# Designing a minibinder for a Pseudomonadaceae chemotaxis protein

The target is a chemotaxis protein from Pseudomonadaceae: MRIGDLTWSNPTARSSDETAASEAQTNAPLTSNREIAESVKVSLSERAERAQQSRNTKDIDDTDLPELIKQLLKQIRELKQQIAELQQQMAELARQQGLTAEERATRLDALRTELTSLSSALTSAYSALAKAMKQQDLTDEQRTSVLKLMNA

The starting minibinder: GDDFKEILQESFNQFVEYIANTDGNPKDYQDIFDRFANLFMEILLKALDEDDSDDEEFEELIELISKFFEKFFKKIDKKLLKKD

In silico complex, binder last:
Amino acid sequence: MRIGDLTWSNPTARSSDETAASEAQTNAPLTSNREIAESVKVSLSERAERAQQSRNTKDIDDTDLPELIKQLLKQIRELKQQIAELQQQMAELARQQGLTAEERATRLDALRTELTSLSSALTSAYSALAKAMKQQDLTDEQRTSVLKLMNA
Amino acid sequence: GDDFKEILQESFNQFVEYIANTDGNPKDYQDIFDRFANLFMEILLKALDEDDSDDEEFEELIELISKFFEKFFKKIDKKLLKKD
């Protein structure tokens, strides 16, 4: 059985359960995952398909990091996901999905307001994480783990 | 130098130029953001390790990072909405 492939992995963008031949991996490209992220979140709830989303939090939970730092890492992942989803919605809205110009402007304004709020929350979370890392007296190994987990 | 503010500013300028030259989708911009955020955290941690009693310098770094995040997202927004 070959690995489904890897070339572009697009095949299974829609048929998650059926990634048959390519189950291996169609490691859906991050692009694909993100573009449909909000609609695909349903599949994240129970499948192992979470491989491509920012992963469940098991990688964070399996560390010896203090609980505050684990919470901040999880919050950062959630905020980054929400920001990415919002940016996708803004891009799609700009393409005229059957809205009047007035309705589009109103919806864009709402999305921009939410993006500003999420961006501020994300900055606060990074600041809190840096301060918590200093206050918790982390080892060098733990600090390295935090930096790796921030982008996982 | 090790002037952390200067390092942050130069890195931000490089990321802004990269965004301007990229015709990516939102995922590509998220990847760029992740690299930027990781660099910010490394700089913050180094600043805390040096003389972490200098709260004023740390707060200035945080404020600068906040401004960079805002500018970064504004630049991405323009790219996604048609401004490039």

All structures and changes in binding described here are computational predictions, unconfirmed by experiment.

## Contacts along the binder's second and third helices

The first variant combines L45I, D49N and F69L. In the starting binder, L45 rests on target M133 and L147, D49 forms a salt bridge with target R143, and F69 lies against target T123 and Y126. The variant is predicted to bind more weakly. Both new hydrophobic residues keep those partners, but the salt bridge becomes a hydrogen bond, which may account for part of the loss.

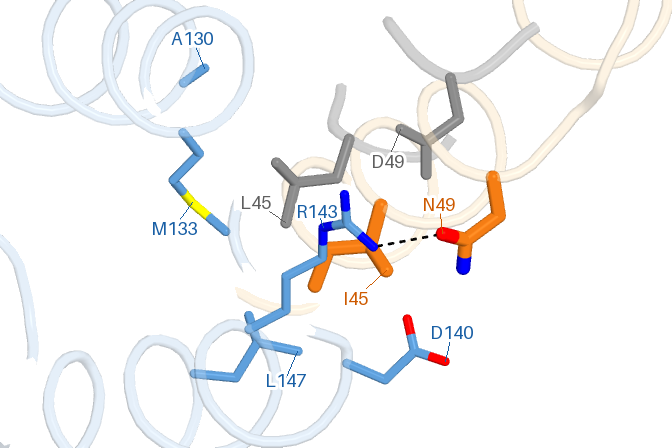
L45I and D49N near target M133, R143 and L147, with old side chains in gray, new ones in orange and target residues in blue. Only one of the repeated predictions is pictured each time, with dashes for its possible hydrogen bonds; the text counts only contacts that most of the models share.

L45V changes only the leucine that touches target M133 and L147. It comes out behind in the prediction. Valine reaches M133 but misses L147, suggesting that a shorter, beta-branched side chain fits this patch less well.

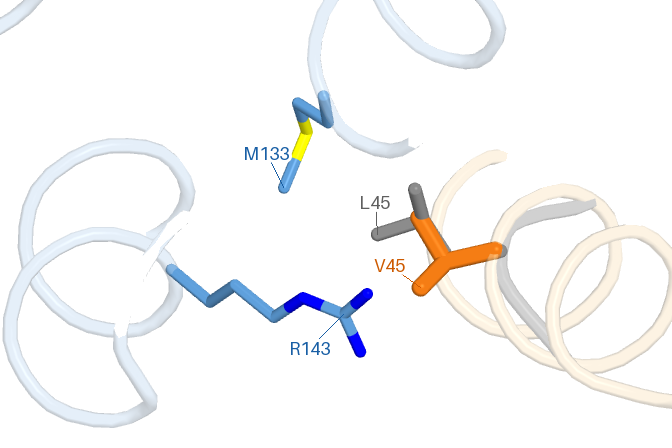
L45V beside target M133 and R143, with the old binder laid onto the new pose.

F73L and L81Y replace a phenylalanine on target I83 and S119 and a leucine on target M90 and L108. Together they are expected to reduce affinity. L73 loses target I83, while Y81 trades target M90 for R112. Either lost hydrophobic contact could contribute.

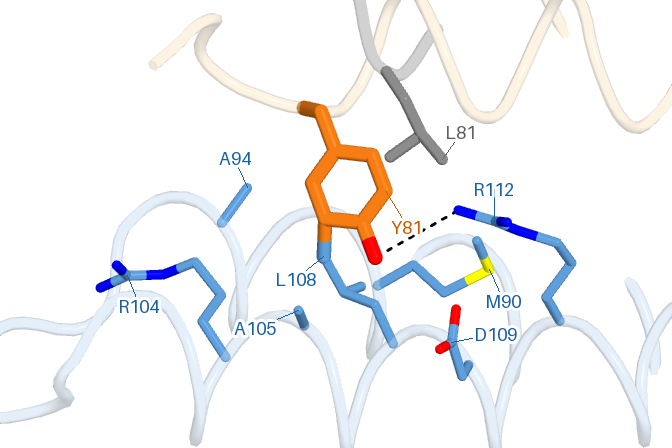
L81Y among target M90, L108 and R112.

Binder E59 forms a salt bridge with target K131, and E59F puts an aromatic ring in its place. This is predicted to destabilize the complex. The ring only grazes the lysine, so it probably offers little in return for the lost charge pair.

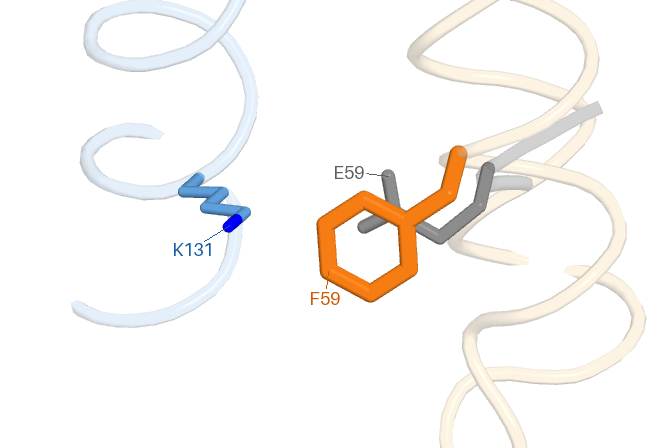
E59F next to target K131.

Q30E alters a glutamine that brushes target K80 and A84, while F33N replaces a ring resting on target L122. The pair falls far behind in the prediction, with no reliable bound arrangement. Putting a polar amide at a hydrophobic contact is a plausible cause, though Q30E cannot be excluded.

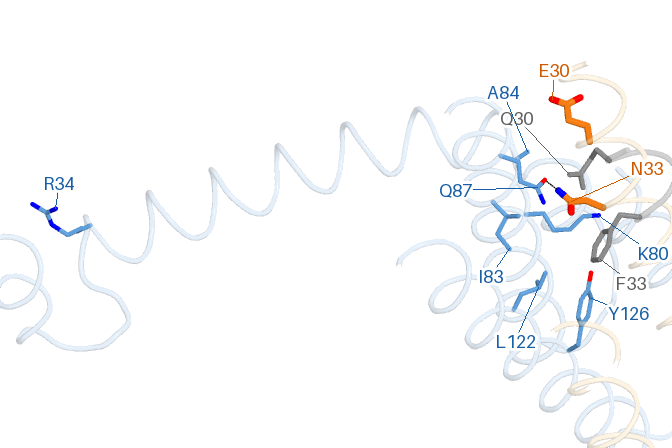
F33N and Q30E with target K80, A84 and L122.

The next variant carries D28S, F33W and E42W. Binder D28 has no consistent partner, F33 touches target L122, and E42 touches target L147. Predicted binding is much weaker, and the binder cannot be placed with confidence. Either tryptophan may be too bulky, but there are no dependable contacts to show it.

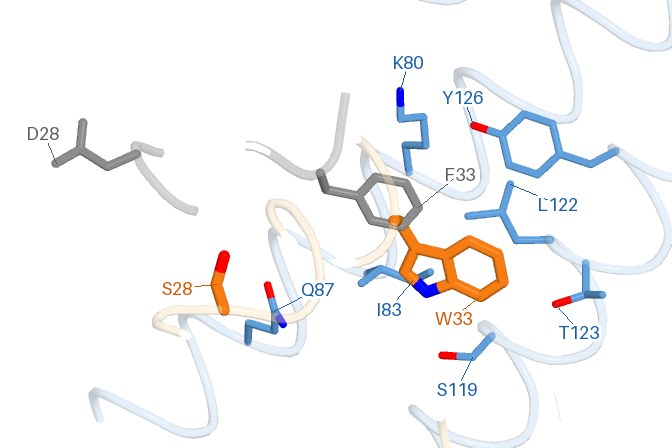
F33W and D28S with target I83, L122 and Y126.

## Around target T123 and A130

S66Q lengthens a side chain lying against target T123, and L81E puts a charge where leucine meets target M90 and L108. Expected affinity is about the same. Q66 adds a hydrogen bond to target T123 and a contact with S120, whereas E81 merely skims target R112. A gain and a loss may cancel, or both may be small.

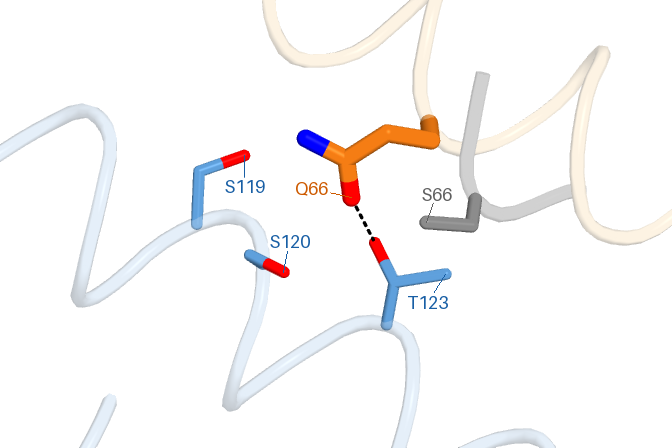
S66Q near target S119, S120 and T123.

R35K, at a position with no regular target contact, accompanies F69L, at the ring touching target T123 and Y126. The prediction puts this variant level with the baseline, still the starting design. L69 keeps only target T123, suggesting that the ring is dispensable.

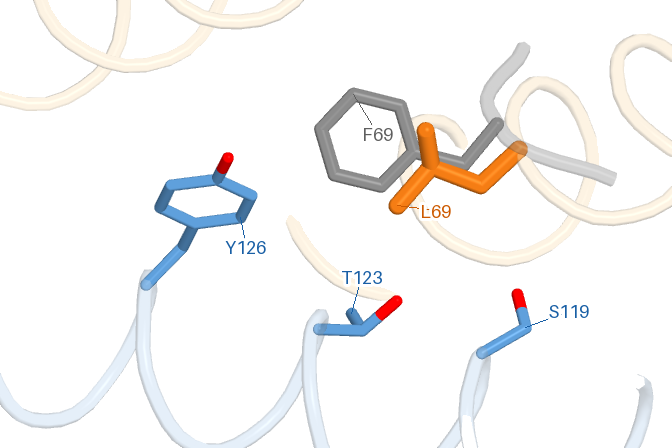
F69L beside target S119, T123 and Y126.

D34N neutralizes the salt-bridge partner of target K80, and L48F enlarges a leucine on target A130 and K134. The combination is predicted to destabilize the complex greatly. F48 adds target K131, but N34 disengages, and in the shifted pose binder F69 leaves target T123 and Y126. The missing charge, the extra bulk or both may be responsible.

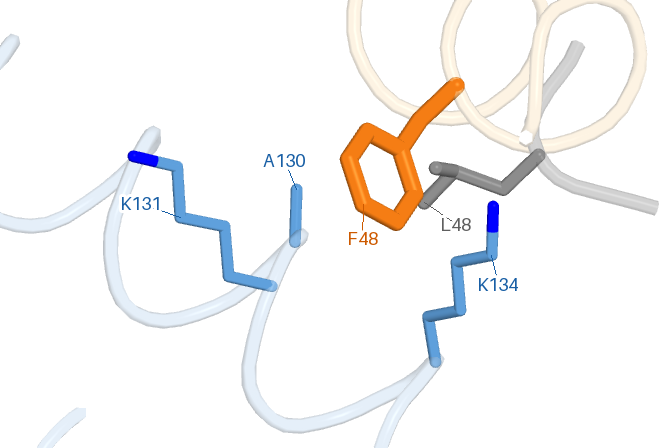
L48F against target A130, K131 and K134.

S66D alone replaces the serine touching target T123. It is predicted to bind more tightly and becomes the baseline. Aspartate keeps the contact and adds a hydrogen bond to that threonine as the pose shifts. Glutamine also made such a bond, without a net gain alongside L81E, so aspartate's shorter reach or charge may matter too.

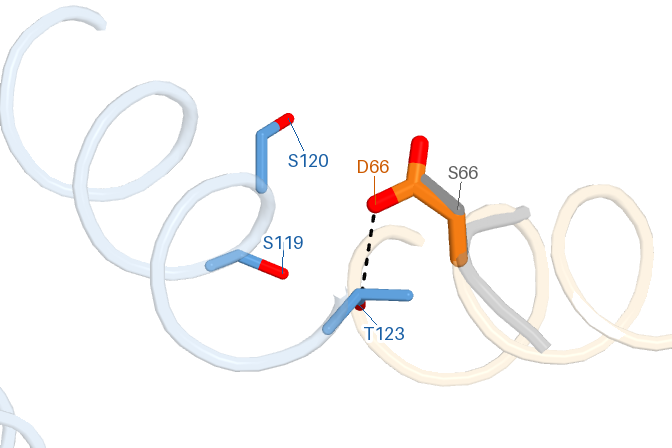
S66D near target S120 and T123, with the old binder laid onto the new pose.

## The patch around target L108 and R112

K27E reverses a charge with no steady target partner, while D77E extends an aspartate that touches target M90 and pairs with R112. The variant comes out ahead in the prediction, and both substitutions are kept. E77 retains those contacts, reaches target L108 and hydrogen-bonds to the backbone of target D109. The longer reach may outweigh D109's nearby negative charge and the loss of binder D34's salt bridge, though K27E could also contribute.

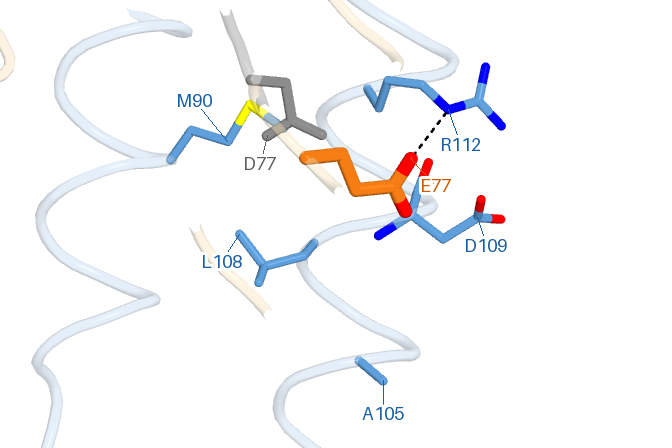
D77E among target M90, L108, D109 and R112.

L81M changes a leucine that now lies on target A105 and L108. Predicted binding is essentially unchanged, so leucine stays. Methionine touches only A105, hinting that packing at this position counts for little.

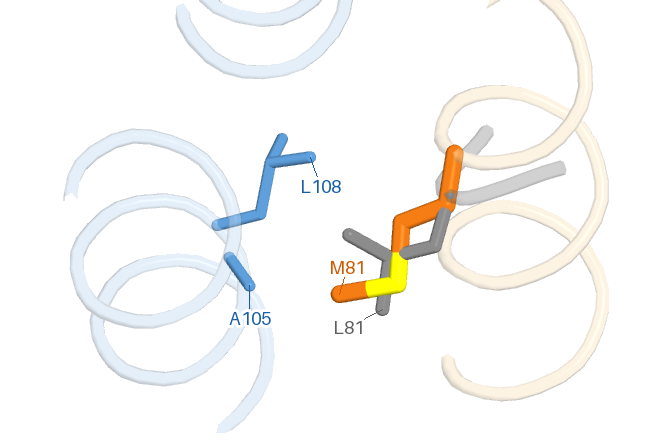
L81M beside target A105 and L108.

## The central face around target L122 and Y126

F33L, F69L and E70K arrive together. In the baseline, F33 touches target I83 and L122, F69 touches target S119, and E70 touches target T116. The trio is expected to enhance affinity and is carried forward. Both leucines meet target L122, K70 hydrogen-bonds to target S120, and binder D34 regains its salt bridge with target K80. Smaller hydrophobic residues may let the helices seat better, but no single substitution can take the credit.

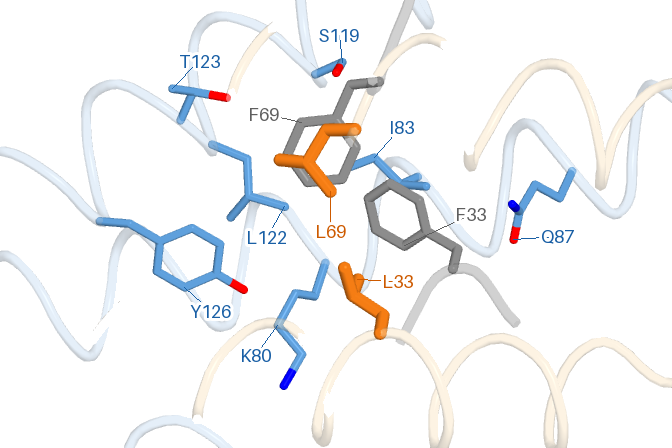
F69L and F33L around target K80, L122 and T123.

F40Y adds a hydroxyl to the ring contacting target Y126, and L44F enlarges the leucine on target A130. This variant is predicted to bind far more weakly. Y40 loses its contact, F44 gains no new partner, and binder D34 and A37 part from target N151 and M150, respectively. The added bulk may push the helix out of place.

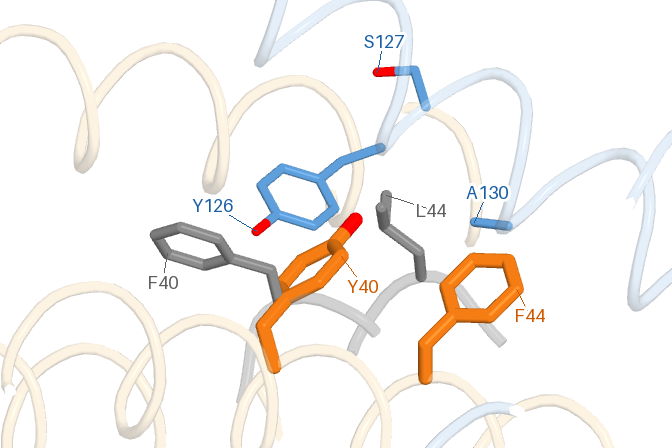
L44F and F40Y near target Y126, S127 and A130.

N38V, M41I and L81A replace, in turn, a hydrogen-bond partner of target N151, a methionine nestled among target Y126, L129, A130, L147 and M150, and a leucine on target L108. The prediction shows no clear change, and the baseline stands. V38 meets target L147, I41 keeps methionine's partners and adds target M133, and A81 hardly reaches the target. New hydrophobic packing may offset what is lost.

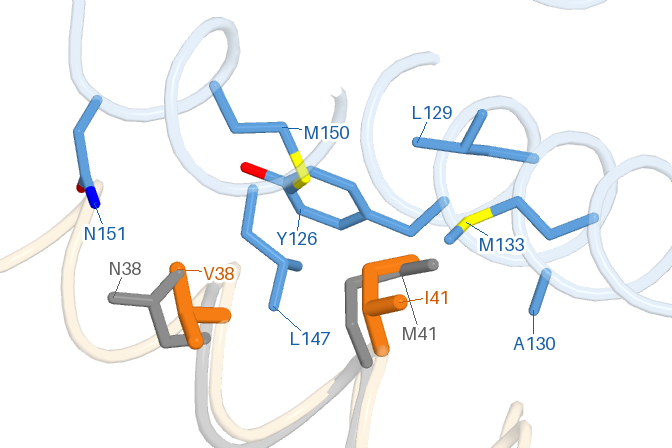
M41I and N38V with target Y126, M133, L147 and N151.

I62L, D66Y and K70T alter residues touching target S127, T123 and T116, respectively, with K70 also bonded to target S120. Modelled affinity holds about steady, and none is adopted. L62 adds target T123 and Y66 spreads across target S119, S120 and T123, perhaps compensating as T70 gives up the lysine's contacts.

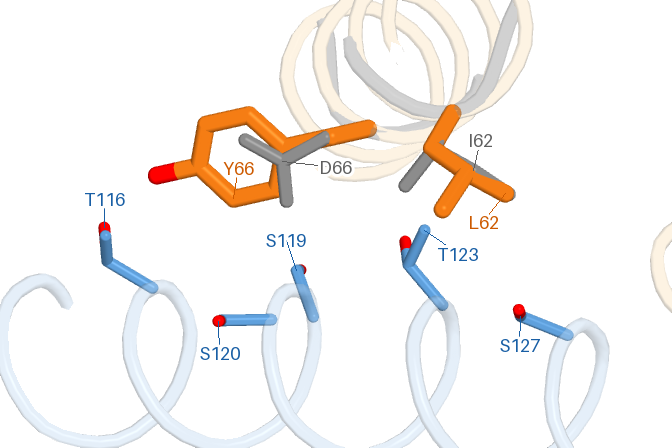
D66Y and I62L along target S119, S120, T123 and S127, with the old binder laid onto the new pose.

M41Y puts a ring in the pocket lined by target Y126, L129 and M150. With it, L45E replaces the leucine on target A130 and M133, and L69E the one on target L122 and T123. The variant lands far behind in the prediction, without a trustworthy bound structure. Burying charges and crowding the pocket are both plausible causes.

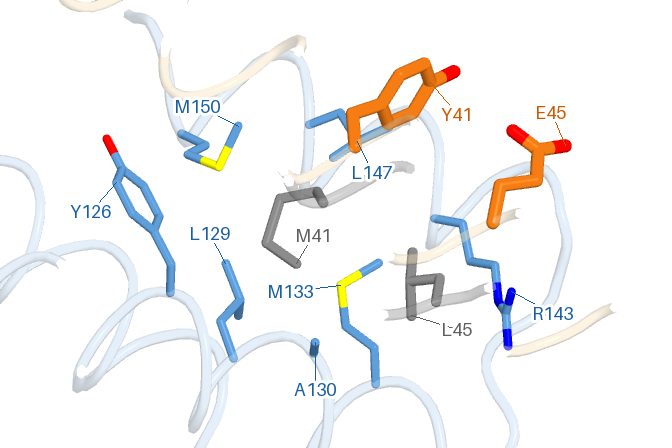
M41Y and L45E near target Y126, M133 and L147, with the variant laid onto the earlier design's pose.

## The whole interface

The best design carries K27E, F33L, S66D, F69L, E70K and D77E, and is predicted to bind far more tightly than the start, with a confidently modelled interface.

Its sequence: GDDFKEILQESFNQFVEYIANTDGNPEDYQDILDRFANLFMEILLKALDEDDSDDEEFEELIELIDKFLKKFFKKIEKKLLKKD

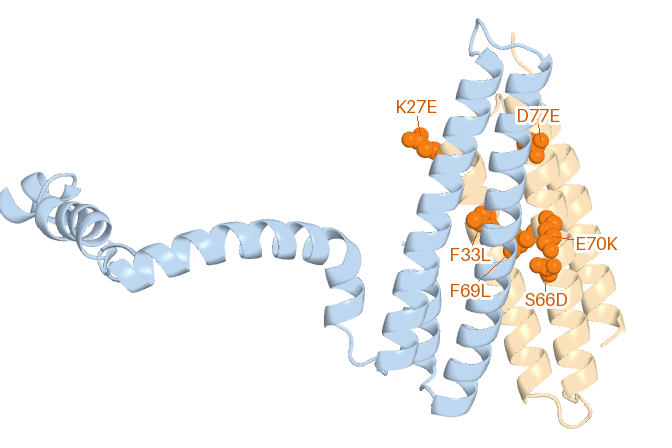
The final complex, with the target in pale blue, the binder in pale orange and side chains that differ from the start as orange spheres.

The predictions favor a hydrophobic center built largely from medium-sized side chains. Binder L33 and L69 meet target L122, while binder M41, L44, L45 and L48 cover the surface around target A130. Leucine is preferred over valine at 45, and isoleucine appears tolerable at 41. Phenylalanine remains at 40, against target Y126, and at 73, against target I83.

Around this center, the predictions favor polar partners: acids at binder 34, 49 and 77 facing target K80, K134 and R112, and aspartate over serine at 66, beside target T123. Lysine at 70 can bond to target S120, though it seems replaceable, and binder position 81 accepts varied side chains.

They disfavor exchanging binder E59 for phenylalanine. On the less direct evidence of combined substitutions, they also argue against neutralizing binder D34 or D49, placing polar or charged residues at 33, 45 or 69, and crowding the center with larger aromatic side chains.